# A nanobody against histidinol-phosphatase

A phenylalanine sits in a loop between helices of histidinol-phosphatase, offering an aromatic ring on a surface with many charged side chains. The nanobody variants compared here are modelled against that surface.

Target sequence: MRLALFDLDNTLLGGDSDHAWGDYLCERGFLDPIAYKTRNDEFYQDYLAGKLDNAAYLNFCLEILGRTEMAVLDAWHSDYMRDCIEPIVLPQALELLKKHRDAGDKLVIITATNRFVTAPIAARLGVETLIATECEMVDGRYSGRSTDIPCFREGKVTRLNRWLEETGYSLDDSYFYSDSMNDLPLLEQVANPVAVDPDPNLRAEAEKRGWPVISLRG

Starting binder sequence: EVQLVESGGGLVKPGGSLRLSCAASGFTFSDYYMAWFRQAPGKEREFVSAIPTKGFPIYADSVKGRFTISRDNAKNSLYLQMNSLRAEDTAVYYCARVDSKEYTWLASELEYWGQGTLVTVSS

Here is the predicted structure of the unmutated complex.
Amino acid sequence: MRLALFDLDNTLLGGDSDHAWGDYLCERGFLDPIAYKTRNDEFYQDYLAGKLDNAAYLNFCLEILGRTEMAVLDAWHSDYMRDCIEPIVLPQALELLKKHRDAGDKLVIITATNRFVTAPIAARLGVETLIATECEMVDGRYSGRSTDIPCFREGKVTRLNRWLEETGYSLDDSYFYSDSMNDLPLLEQVANPVAVDPDPNLRAEAEKRGWPVISLRG
Amino acid sequence: EVQLVESGGGLVKPGGSLRLSCAASGFTFSDYYMAWFRQAPGKEREFVSAIPTKGFPIYADSVKGRFTISRDNAKNSLYLQMNSLRAEDTAVYYCARVDSKEYTWLASELEYWGQGTLVTVSS
């Protein structure tokens, strides 16, 4: 069975689900909007500058999960799906997923965004297999920390290789769709890398290497 | 002194309705998120609904569409309208203040609770 691998944010979605989650919490007043947005903007500038402390960023993003009842988190996420995610689900992304599904391919979303945020999104997109940054659970609740290897840059390759070993799938004839130069390590591993609405650096790299460049936004 | 006093509990038949009230004193009510939790016999206290200072209320999935939380800041009062009651809604219902400065939504970490009001849904 051929693998069809997909990044989530800015590839299948018309935006970034992790940033949208933080914005949702601040706009509803569930977090102090000044402190949260200030710190989040600092991390984003570090990201653009190539100097993001990923562990600190993950802990910042996940802290609220460790301070909130699971039923409250579920209620928040349900509203967030309706108000923030549904409007950015791309119709052409659904068509692409259907194309691969109809071809008998195994669909996998592989994303740097944590599993709490992304699991209901993967379900909404009809994708059963999700490889995401993991959230630590202690006694049936989130601890507020990440666990395992972050699913980011080279870490995506590491997490995918482990999943391949556990399941017996291979990358033969595989596809990977992504918008970001951060995914170059994984794009280099698949048989059919595809740049989707790419950032300028990935667009240049895709043109240089002869990789298809497509848009799912019209 | 912060005080939260629930009222309006009682015995009701399945499919019936009750309206719970929580009278608040000892703090600036309009500055705080308020919540309802409930505790069935032998179970942990569970989230029911919360209402922010601004924006939209939230509800646990088990009560969505049946319960409506509201507040009257002029009367320092929190309400829970419970419709289409079921046997599994039987519990002691607690009013709680959520301290936005501490950014916790865990029952075990909330400091200020009412005494509770018993709701029994039975034939």

Every structure and effect on binding is a computed prediction, presumably a reasonable guess, and none is measured. Numbering runs sequentially along each chain and follows no antibody scheme. Each round mutates the reference, meaning the best design so far.

## The CDR3 loop and its CDR2 neighbour

What does L106N do in the binder's CDR3? The modelled interface deteriorates. Leu106 packs against target Arg67, Thr68 and Glu69 and shares a backbone hydrogen bond with Arg67, whereas the asparagine variant cannot be placed reliably. The two side chains are similar in size, so the added polarity may be responsible.

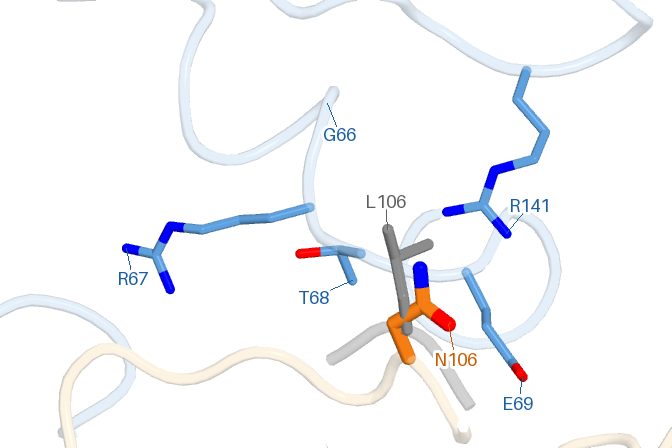
L106N beside target Arg67, Thr68 and Glu69, with the old side chain gray, the new one orange and target residues blue. Throughout, dashed lines are the polar contacts of just the one model drawn; only those that persist from model to model count as bonds in the text.

How does W105Q fare next door? The modelled interaction gets weaker. Binder Trp105 lies against target Phe30, Thr68, Val72 and Trp76, while its backbone bonds to those of Arg67 and Glu69. Glutamine yields no dependable binding geometry, probably because a slim amide cannot cover this largely hydrophobic patch.

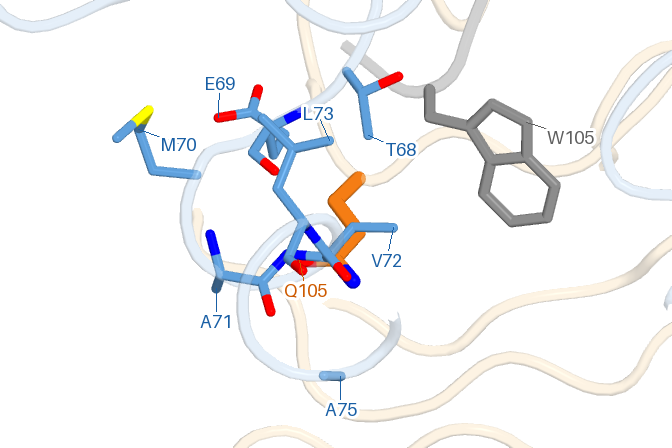
W105Q, overlaid on the earlier design's pose, near target Thr68, Glu69 and Val72.

What follows from I58N+Y59R in CDR2? The modelled interface deteriorates. Binder Ile58 rests on target Phe30, Ala75 and Trp76, and binder Tyr59 only grazes Ala75. With both replaced, the nanobody's placement is uncertain. Lost hydrophobic packing at 58 is a plausible cause, but the pair does not isolate it.

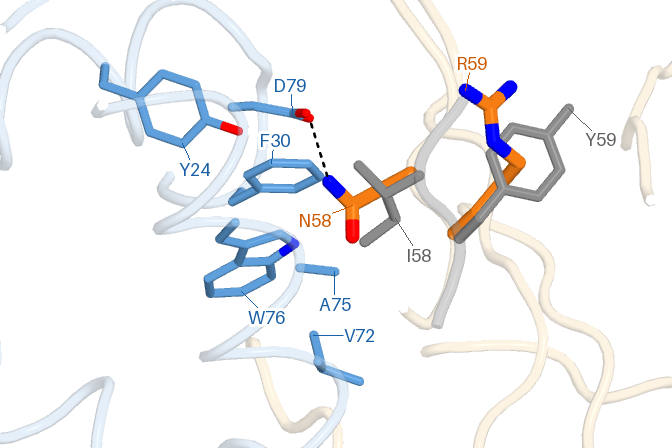
I58N+Y59R with target Phe30, Ala75 and Trp76.

Back in CDR3, what is the effect of L106H? It weakens the modelled interaction. Leucine's fit along target Arg67 to Glu69 gives way to an arrangement too uncertain to read. A flat, polar ring may substitute poorly for a branched hydrocarbon.

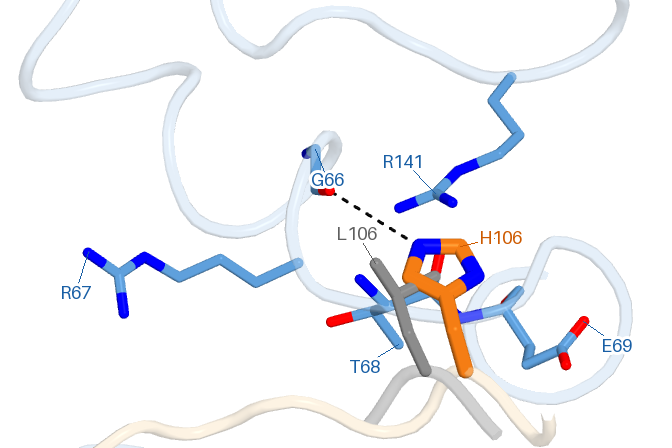
L106H among target Arg67, Thr68, Glu69 and Arg141.

How does W105V, which keeps the position hydrophobic, compare? The modelled interface deteriorates. No trustworthy placement emerges, but valine is presumably too short to span target Phe30, Val72 and Trp76 as tryptophan does. Hydrophobicity alone seems insufficient.

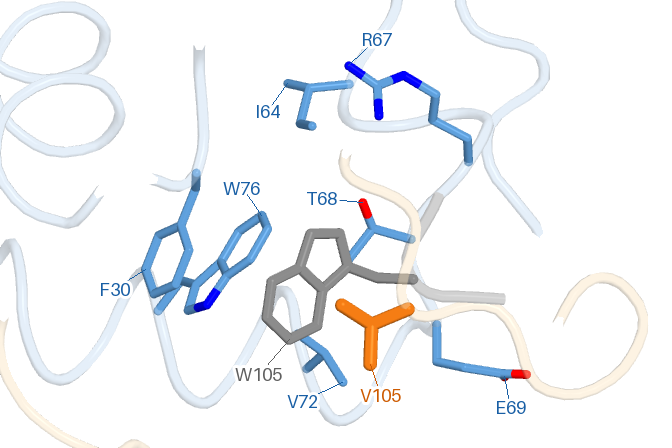
W105V with target Phe30, Val72 and Trp76.

What if W105N+L106W shifts the tryptophan along by one position? The modelled interaction gets weaker. The original pair covers the target from Phe30 to Glu69's side of the patch, while the new pair has no convincing fit. A neighbouring tryptophan apparently does not compensate, although either mutation could do harm.

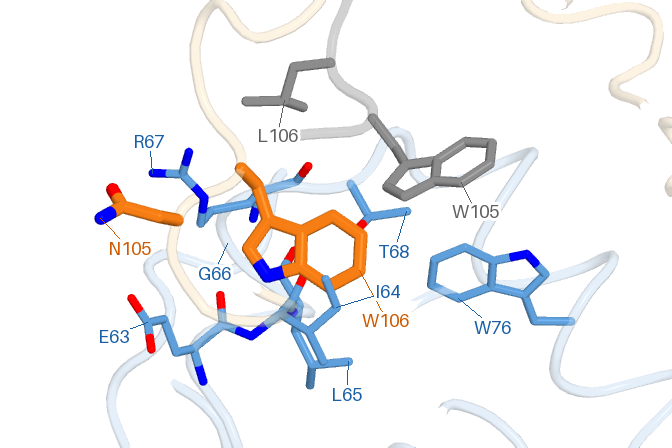
W105N+L106W, overlaid on the earlier design's pose, near target Arg67, Thr68 and Trp76.

## The target loops around Gly29 and Arg67

What comes of Y33Q+T104D, in CDR1 and CDR3? This round weakens the modelled interaction. Binder Tyr33 hydrogen-bonds to the backbone of target Arg28 and Gly29 and leans on Gly29 and Phe30, while binder Thr104 just brushes Arg67. The variant's contacts cannot be assigned with confidence, and neither mutation can be blamed alone.

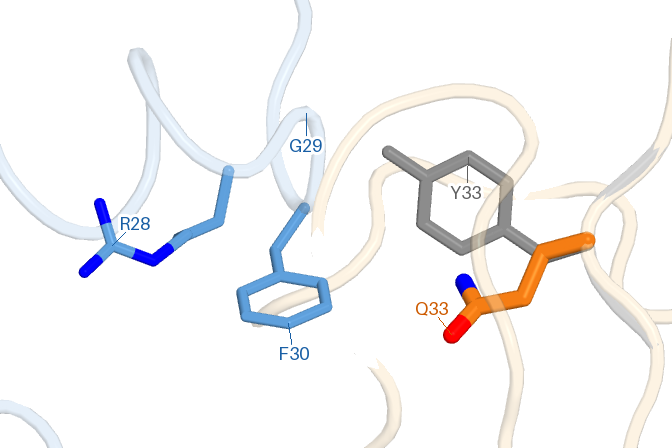
Y33Q, overlaid on the earlier design's pose, beside target Arg28, Gly29 and Phe30.

Where does T104N+L106H leave the design? The modelled interface deteriorates. Threonine's glancing contact with target Arg67 and leucine's closer packing give way to an unsettled placement. L106H is unfavourable alone, so it may explain the result, and T104N does not rescue it.

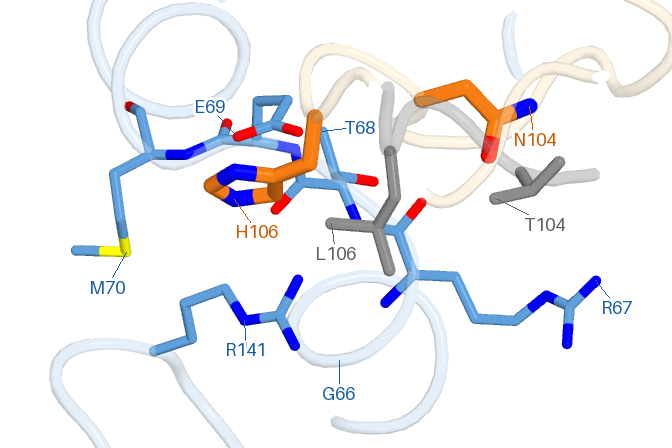
T104N+L106H, overlaid on the earlier design's pose, near target Arg67, Thr68 and Glu69.

And L106Q, with its longer, flexible amide? Again the modelled interaction gets weaker. No reliable geometry replaces leucine's contacts with target Arg67 to Glu69. Even charged residues have hydrocarbon stems, and these may suit leucine better than an amide. The starting design remains the reference.

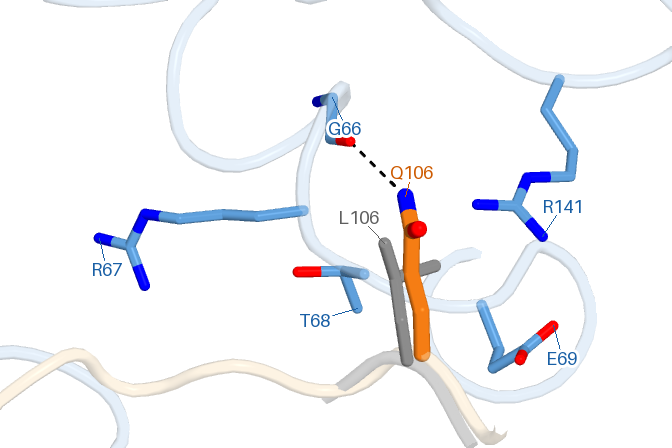
L106Q beside target Arg67, Thr68, Glu69 and Arg141.

## The margins of CDR2 and CDR3

What happens with G55Q+S100A, in CDR2 and CDR3? The modelled interface improves greatly, and this variant becomes the reference. Neither position touches the target steadily before or after, though binder Pro52 gains packing against target Phe30. Direct contacts at the mutated sites do not explain the gain. A change in loop shape is possible, and either mutation could contribute.

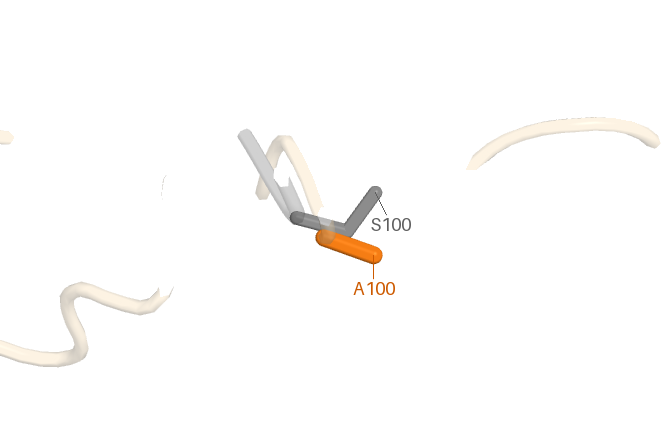
S100A, with no target residue close enough to be drawn.

What does trimming a CDR3 side chain with T104A do? The modelled interaction gets weaker, so threonine stays. Both residues merely skim target Arg67, but binder Trp105 loses its packing against target Val72. Threonine may help position its large neighbour.

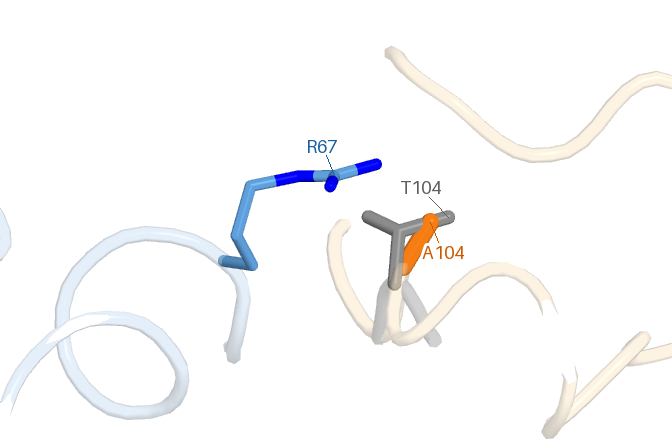
T104A beside target Arg67.

## The Arg28 and Arg67 sides of the site

How does Y33N play out in CDR1? The modelled interface improves, and the mutation joins the reference. Just before the change, binder Tyr33 packs against target Gly29 and bonds to its backbone. Asparagine keeps the hydrogen bond without the packing, while binder Pro52 and Lys54 gain contact with target Arg28. The smaller side chain may let CDR2 approach more closely.

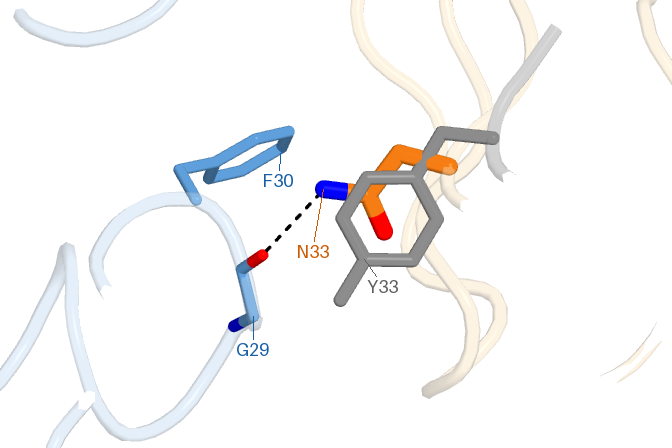
Y33N beside target Gly29 and Phe30.

What does L106H do in this background? The modelled interaction gets much weaker, and leucine is retained. Histidine still packs against target Arg67, Thr68, Glu69 and Arg141, and it adds hydrogen bonds to Arg141 and the Thr68 backbone. Binder Glu109 also gains a salt bridge to Arg141. However, the backbone bond between position 106 and target Arg67 disappears, suggesting that main-chain alignment matters more than the added polar contacts.

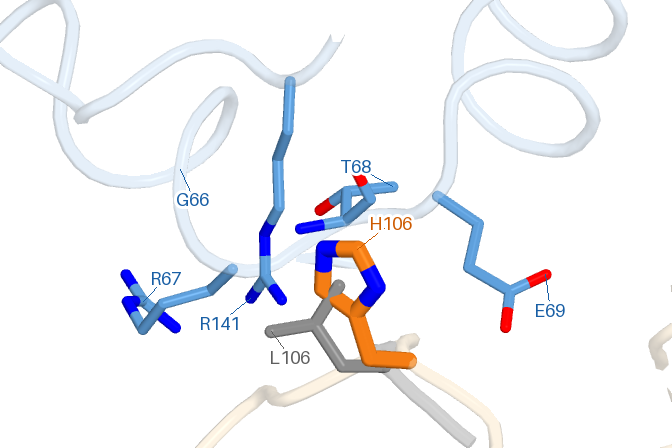
L106H with target Arg67, Thr68, Glu69 and Arg141.

What results from F56W+T104D, enlarging a CDR2 ring and adding a CDR3 charge? The modelled interface deteriorates sharply, and neither mutation is kept. Binder Trp56 lies against target Arg28 as phenylalanine does, and Asp104 turns a faint contact with target Arg67 into a salt bridge. These contacts do not explain the loss. Extra bulk or the cost of stripping water from aspartate could matter, but the effects are not separated.

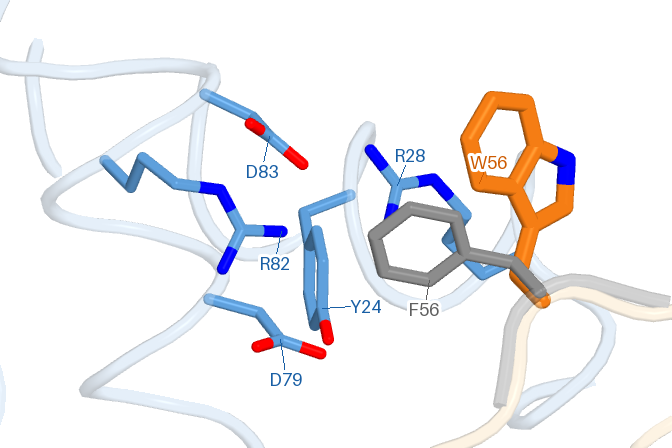
F56W near target Tyr24, Arg28, Asp79 and Arg82.

What is the effect of P52S in CDR2? The modelled interaction gets much stronger, and the mutation is carried forward. Proline packs against target Arg28 and Phe30, whereas serine hydrogen-bonds to the Arg28 backbone and nestles against Gly29 and Phe30. Elsewhere, binder Asn33 gains a bond to the target's Phe30 backbone, Lys54 reaches target Gly29, and Ala100 pairs its backbone with that of target Asp32. Unlike proline, serine can donate hydrogen bonds, which may help seat the binder around this loop.

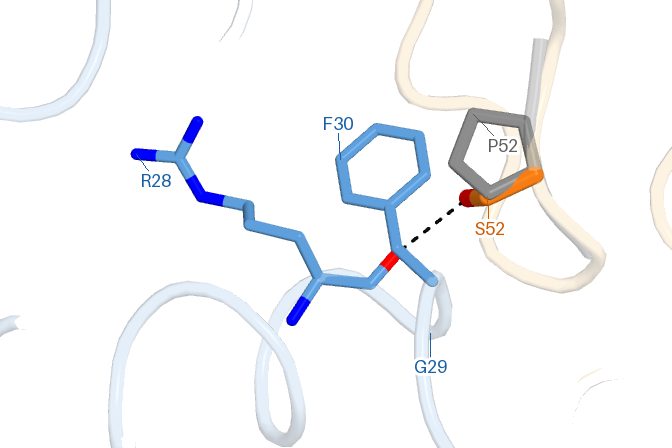
P52S beside target Arg28, Gly29 and Phe30.

## The whole interface

The best design carries Y33N+P52S+G55Q+S100A. Its modelled interface is greatly improved over the start and is predicted with confidence.

Final binder sequence: EVQLVESGGGLVKPGGSLRLSCAASGFTFSDYNMAWFRQAPGKEREFVSAISTKQFPIYADSVKGRFTISRDNAKNSLYLQMNSLRAEDTAVYYCARVDAKEYTWLASELEYWGQGTLVTVSS

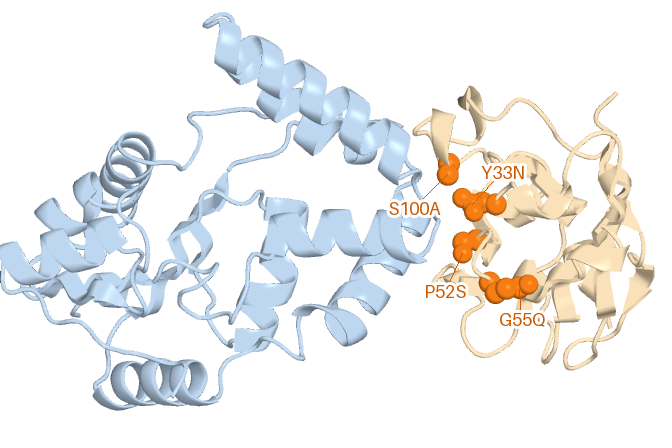
The final complex, with the target pale blue, the binder pale orange and the side chains that differ from the start as orange spheres.

The predictions favor a hydrophobic centre, with binder Trp105 spanning target Phe30, Val72 and Trp76, and binder Ile58 and Phe47 covering the adjoining helix surface. Beside it, binder Leu106 outranks every replacement tried, within a CDR3 stretch whose backbone bonds to target Arg67 and Glu69. Threonine is preferred at binder position 104.

Along target Arg28 to Phe30, the predictions favor small polar side chains that bond to the backbone, namely asparagine at binder position 33 and serine at 52. Binder Gln55 and Ala100 are supported only as a pair. The predictions argue against shrinking Trp105, making position 106 polar, or giving up backbone pairing with target Arg67 in exchange for extra side-chain bonds.